Editing a nanobody against an Actinomycetota peptidyl-prolyl cis-trans isomerase

Target sequence (possibly one domain of the protein): MEAVSATSGQKPEIEFPDGPPPADLVITDLVVGDGAEAVPGGTVEVHYVGVEFDTGDEFDSSWGRGESIEFPLRGLIQGWQDGIPGMRVGGRRQLVIPPEQAYGPAGGGHRLSGKTLIFVIDLLATR

Starting nanobody: DVQLQASGGGSVQAGGSLRLSCVASQNLENFYHLGWYRQVPGSQRERVALITFLADFYAGSVEGRFTISRDNAKNSIYLQMNNLKPEDSAVYYCRAQGKEDYWGQGTQVTVSS

Folding the sequences together gives this model.
């Protein structure tokens, strides 16, 4: 009998690291899952929340309605493409993503250009 | 308070196209998700397409046939529906979700064989 380990089903509270934003992508497993492994170029079904590193302001989340979303990794920002593979279903992973792997340098026209972003991601399924 | 006004529904033969529009009373740039949902009488409202900060999402039943888009200058969200099938018949609702959650009034799409 295969045990399916689910994340808590609760929107996480994000804890910020001390000091300035990291220069490179930082990957931290908050919960290590025991299910299928996400692979580069795969498709992931997630709950997630994103906040700006500097302000703590939330800019995106799937948690508001409890409705997860399925995304192909290839269409997502580089920090997700680099940071999600290796994550297992049932896991919760934090990514601290520098602008170069998110929405680019300051002045780029996107609302999040120049921003370091923190995501906490629950992997619910992958294929 | 944000008001959403959906339009563009109508009757069309199978294989045809329709374009739905949703005009918001305010700027859409700060919403987390902008989307279209549909409902057939007696069923729950189902998610059809979303724009998120990460990527666009499409329900499997419409992928390749429908395209969601936005025009921030017009405070508008669109759904281009191509190669329509009778099973696409439903009331279509637009939605803007952020800290608050706003729905448009529905627009009826009817696809005949």
């Amino acid at each position: 009998m295969e045990a399916v380990s689910a994340t808590s089903g609760q929107k996480p509270e994000i804890e910020f690291p001390d000091g300035p934003p990291p220069a490179d992508l930082v990957i931290t497993d908050l919960v290590v899952g025991d299910g299928a492994e996400a692979v580069p170029g795969g498709t992931v079904e997630v709950h997630y929340v994103g906040v700006e590193f500097d302000t703590g302001d939330e800019f995106d989340s799937s948690w508001g309605r409890g409705e997860s979303i399925e995304f192909p990794l290839r269409g997502l920002i580089q920090g997700w493409q680099d940071g999600i593979p290796g994550m297992r279903v049932g896991g919760r992973r934090q990514l601290v993503i520098p602008p170069e792997q998110a929405y680019g340098p300051a002045g780029g026209g996107h609302r999040l250009s120049g921003k370091t972003l923190i995501f906490v991601i629950d992997l619910l399924a992958t294929r | 308070d944000v008001q959403l006004q959906a339009s563009g529904g109508g009757s069309v033969q199978a294989g045809g196209s329709l374009r739905l529009s949703c005009v918001a009373s305010q700027n859409l740039e700060n919403f987390y998700h902008l989307g279209w949902y549909r409902q057939v009488p007696g069923s729950q409202r189902e998610r059809v397409a979303l724009i998120t900060f990460l990527a666009d999402f499409y329900a499997g039943s419409v992928e390749g046939r429908f395209t969601i888009s936005r025009d921030n200058a017009k405070n508008s969200i669109y759904l281009q529906m191509n190669n329509l099938k009778p099973e696409d018949s439903a009331v279509y609702y637009c939605r803007a979700q952020g800290k608050e959650d706003y729905w448009g009034q529905g627009t009826q799409v009817t696809v005949s064989s």

Residues are numbered sequentially along each chain, not by an antibody scheme. The site combined a polar stretch of the target, E58 to S62, with an aromatic patch formed by Y48, F71, W80 and F119. The starting binder set Y32 and H33 of CDR1 against the polar stretch and L54 of CDR2 against the patch. Its framework R47 formed a salt bridge with target E67, and its CDR3 lay near target R65.

All structures and binding effects here came from computation, not experiment. Each variant was built on and compared with the incumbent, the best design up to that point.

1. With Y32→N and H33→Y made together in CDR1, binding was predicted to be severely compromised. Y32 had hydrogen-bonded to target E58 and lain along E58 to S61, while H33 had hydrogen-bonded to target Y48 and D60. The variant could not be placed reliably on the target, and neither edit could be blamed alone.

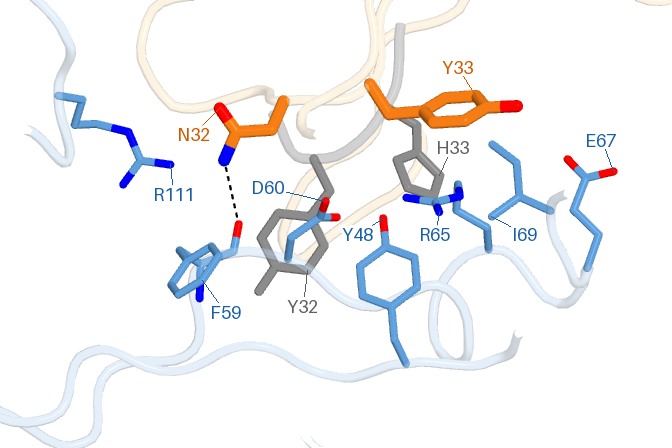
Y32→N and H33→Y near target Y48, F59 and D60, with old side chains in gray, new ones in orange and target residues in blue. Each close-up shows one of several predicted models, with close polar atoms joined by dashes; some don't hold up in repeat predictions, and the text doesn't count them.

2. For Y32→I in CDR1 with A55→G in CDR2, predicted binding was weakened. Isoleucine, lacking tyrosine's reach and hydroxyl, only grazed target F59, D60 and S61. Alanine had rested on target F71, whereas glycine just brushed F71, G75 and L76. Either change could have contributed.

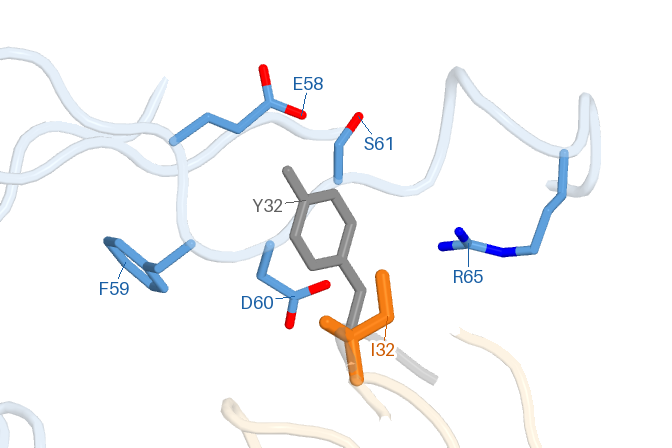
Y32→I beside target E58, F59, D60 and S61.

3. The Y32→S variant was predicted to be less able to bind. Serine kept only the packing on target D60. Binder H33 gained contact with target R65, but binder F53 lost its backbone hydrogen bond to D60 and its packing on R111. A hydroxyl on so short a side chain apparently could not replace tyrosine.

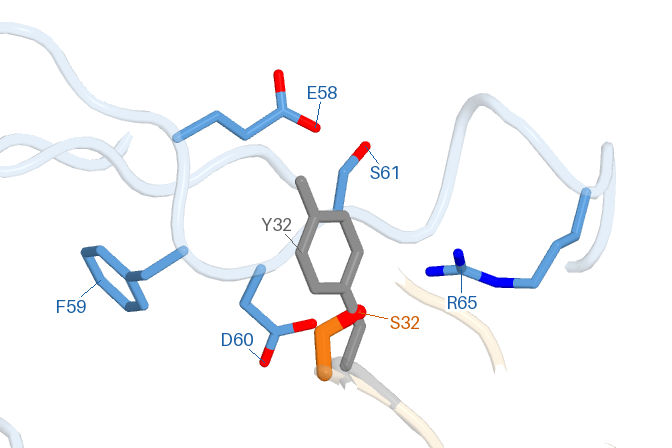
Y32→S beside target E58 to S61 and R65.

4. Making F53→Q in CDR2 was predicted to improve binding, and this variant became the incumbent. Glutamine kept the packing on target F59 and D60 and the backbone hydrogen bonds to D60 and Y103, but gave up the ring's contacts with H110, R111 and L112. Those losses did not explain the gain, though a flexible polar side chain may have suited the nearby charges better.

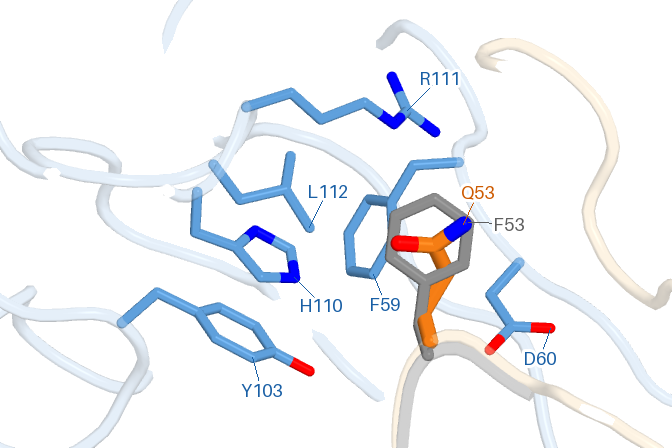
F53→Q among target F59, D60, Y103 and H110 to L112.

5. For Y32→S, now alongside Q53, computed binding fell far below the incumbent's. The hydrogen bond to target E58 vanished, and serine scarcely reached F59 and D60. New packing of binder R95 on target R65, a like charge, evidently did not compensate.

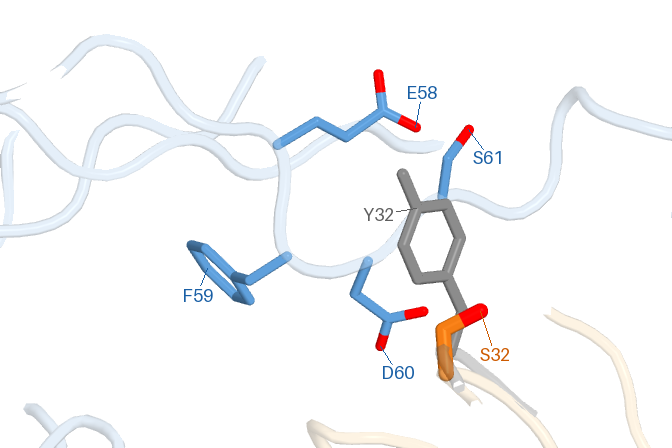
Y32→S facing target E58, F59, D60 and S61.

6. The D101→V edit in CDR3 was expected to leave the binder less able to bind. Aspartate had only skimmed target R65, and valine packed against it. Closer contact was probably a poor trade for a negative charge near that arginine.

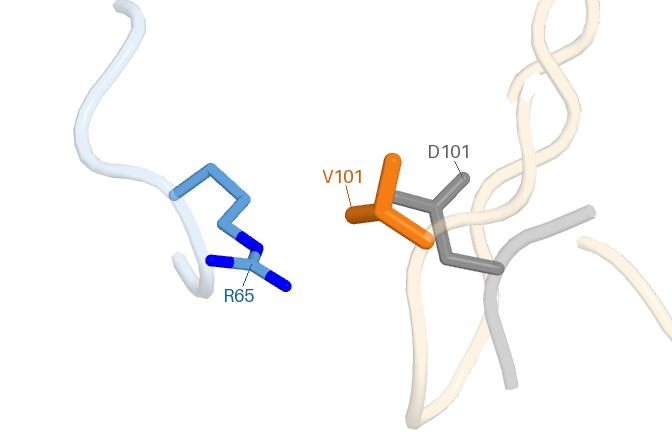
D101→V next to target R65.

7. With Y32→N on its own, modelled binding was badly compromised. Like serine, asparagine lost the hydrogen bond to target E58, and it packed only on D60. Polarity without a long, flat side chain seemed insufficient.

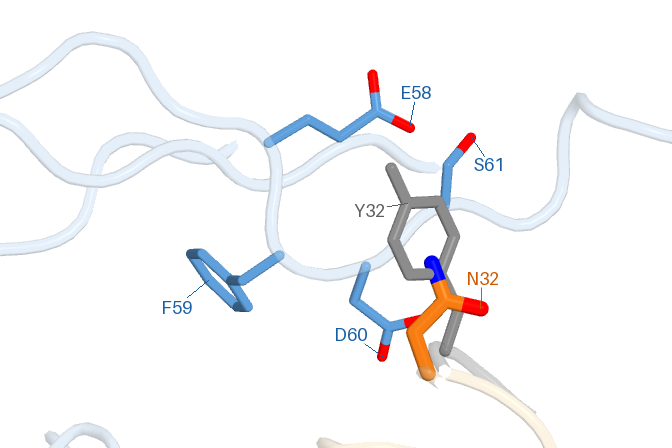
Y32→N opposite target E58 to S61.

8. For L54→I in CDR2, predicted binding improved, giving a new incumbent. Both residues packed on target Y48, F71, W80 and F119, but isoleucine contacted L76 in place of I77. Binder A55 also settled on L76, and D101 on R65. Since these side chains are isomers, the gain likely came from shape: isoleucine branches at the beta carbon, next to the backbone.

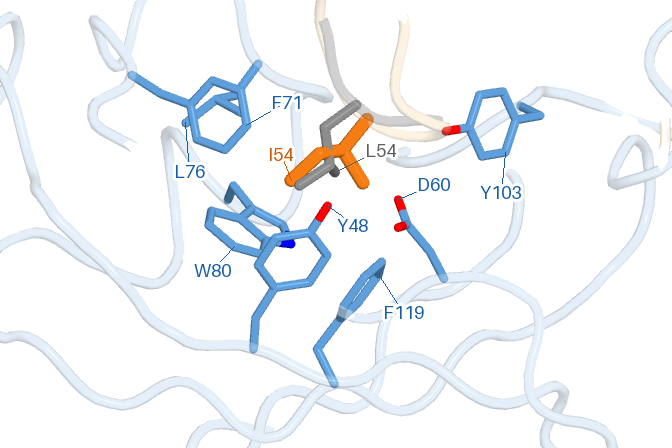
L54→I among target Y48, F71, L76, W80 and F119.

9. The variant with I54→V and F57→S, both in CDR2, was predicted to bind better and became the incumbent. Valine kept isoleucine's packing partners and added a backbone-to-backbone hydrogen bond with target I77. F57 had leaned on target I69, whereas serine hydrogen-bonded to the backbone of E70 and packed on F71. Binder L50 now covered I69, and T52 met F71. Smaller side chains may have let the loop sit closer, but the two edits' contributions could not be separated.

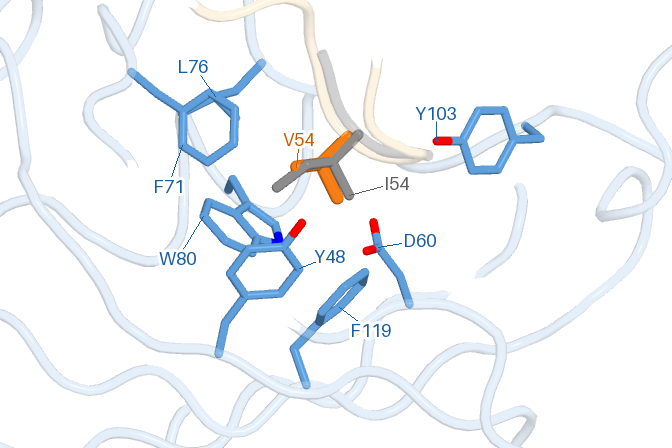
I54→V with target Y48, F71, L76, W80 and F119.

10. With A55→M, binding was expected to be much poorer. Methionine added target P72 and G75 to alanine's contacts with F71 and L76, but binder V54 lost its backbone hydrogen bond to I77. The extra bulk plausibly pushed the loop out of place.

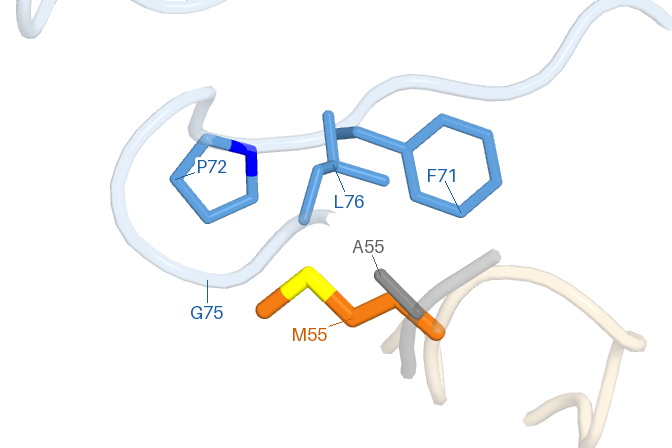
A55→M against target F71, P72, G75 and L76.

11. For Y32→D with D101→E, computed binding was greatly weakened. Aspartate 32 traded tyrosine's contacts for a salt bridge with target R111. Glutamate kept the salt bridge that D101 had by then formed with target R65, though not its packing, and binder V54 lost its bond to I77. Earlier variants made the missing tyrosine the likelier cause, without proving it.

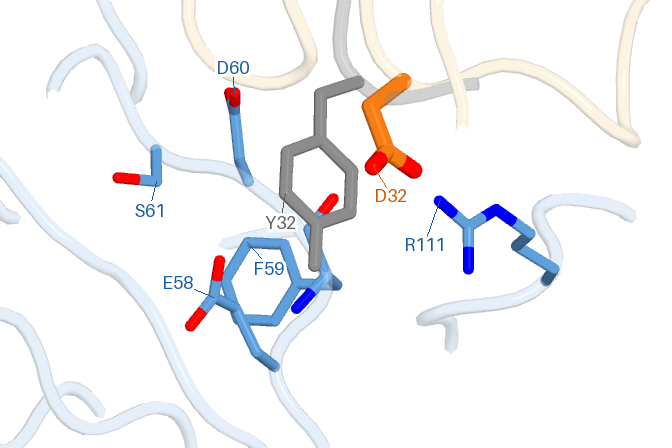
Y32→D near target E58 to S61 and R111.

12. The variant combining H33→Y in CDR1 and L50→Q in CDR2 was predicted to be far less able to bind. H33 had hydrogen-bonded to target Y48, D60 and the backbone of S61, and L50 had packed on I69. No dependable binding pose emerged. Tyrosine may have crowded the histidine's polar niche, or glutamine may have been a poor partner for nonpolar I69.

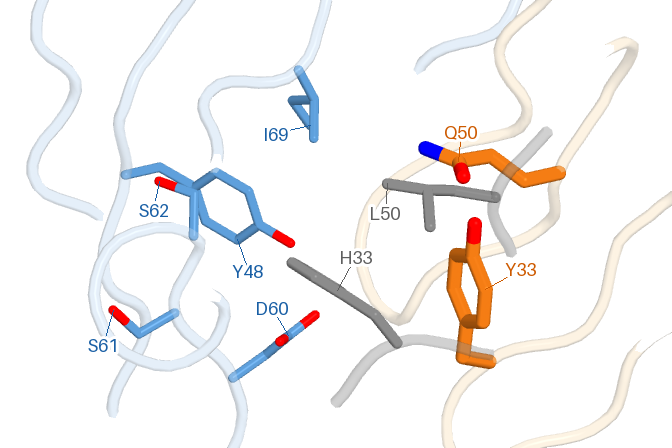
H33→Y and L50→Q near target Y48, D60, S61 and I69.

13. Making S57→G was predicted to cost a great deal of binding. Serine's hydrogen bond to the backbone of target E70 and its packing on F71 gave way to no lasting contact. Glycine may also have loosened the loop.

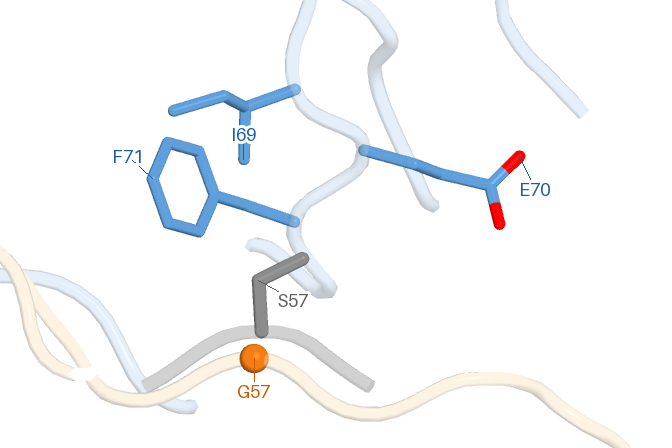
S57→G alongside target I69, E70 and F71.

14. For D56→I in CDR2, predicted binding was about unchanged, and the incumbent stayed. Both side chains merely grazed target F71, so swapping charge for a hydrocarbon seemed to matter little here.

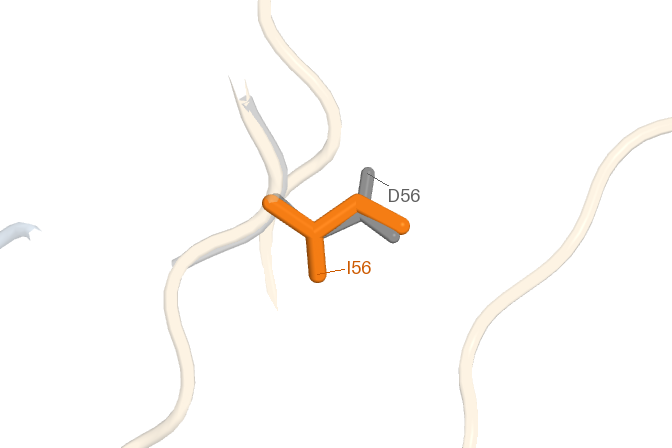
D56→I, with no target residue close enough to be drawn.

15. The A55→G variant was expected to bind better and became the incumbent. Alanine's packing on target F71 and L76 faded to a light touch, and binder V54 left L76, but Q53 gained a hydrogen bond to target H110. Glycine's small size or backbone freedom may have let the loop settle. The same edit had appeared in variant 2, where losing Y32 or having a different CDR2 could have hidden any benefit.

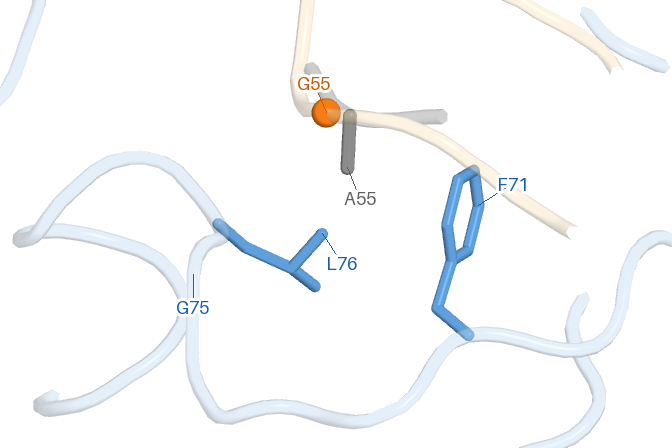
A55→G near target F71, G75 and L76.

16. With V54→L, modelled binding was compromised. Leucine kept valine's packing on target F71, I77, W80 and F119 and the backbone bond to I77, and it also reached Y48. The contacts did not explain the loss, but it agreed with variant 8 in suggesting a preference for beta branching.

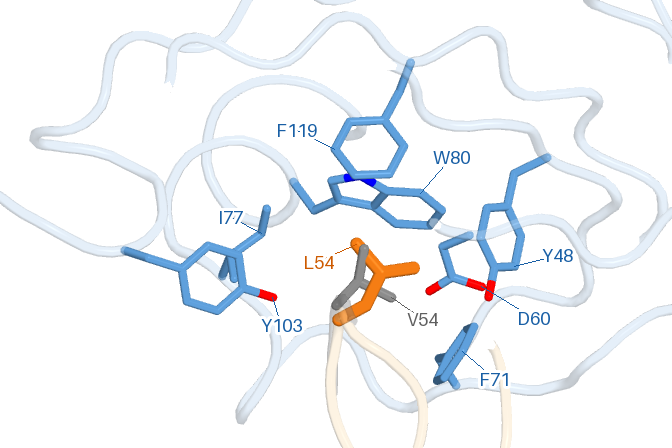
V54→L among target Y48, F71, I77, W80 and F119.

The best design was variant 15, carrying F53→Q, L54→V, A55→G and F57→S. Its interface was modelled with confidence, and it was predicted to bind far better than the start.

Final sequence: DVQLQASGGGSVQAGGSLRLSCVASQNLENFYHLGWYRQVPGSQRERVALITQVGDSYAGSVEGRFTISRDNAKNSIYLQMNNLKPEDSAVYYCRAQGKEDYWGQGTQVTVSS

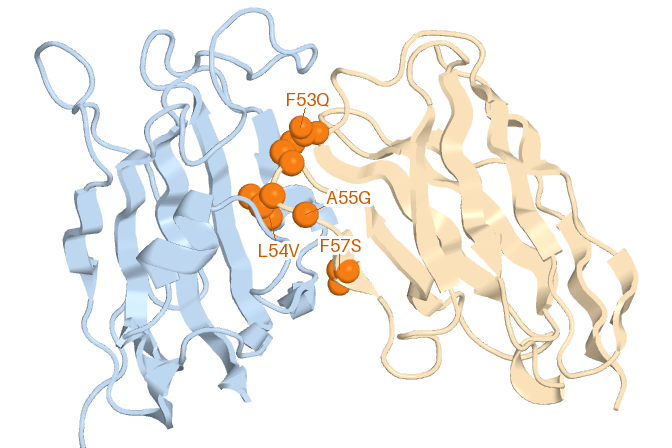
The whole final complex, with the target in pale blue, the binder in pale orange and side chains that differ from the start as orange spheres.

For this target, the predictions favored tyrosine at binder position 32, lying along target E58 to S61 and hydrogen-bonding to E58. They also favored keeping H33 against target Y48 and D60 and L50 against I69, although those two were changed only in paired edits.

In CDR2, they favored polar glutamine at 53 near target D60 and H110, a beta-branched hydrophobic residue at 54 against F71, W80 and F119, glycine at 55, and serine at 57 to reach the backbone of E70. Position 56 appeared tolerant. At the edge, an acidic residue at 101 suited target R65, while binder R47, never varied, paired with E67.

The changes to avoid were smaller residues at 32, leucine at 54, bulk at 55, glycine at 57 and loss of the charge at 101. Overall, the predictions favored a compact, well-seated CDR2 over one whose larger side chains simply touched more of the target.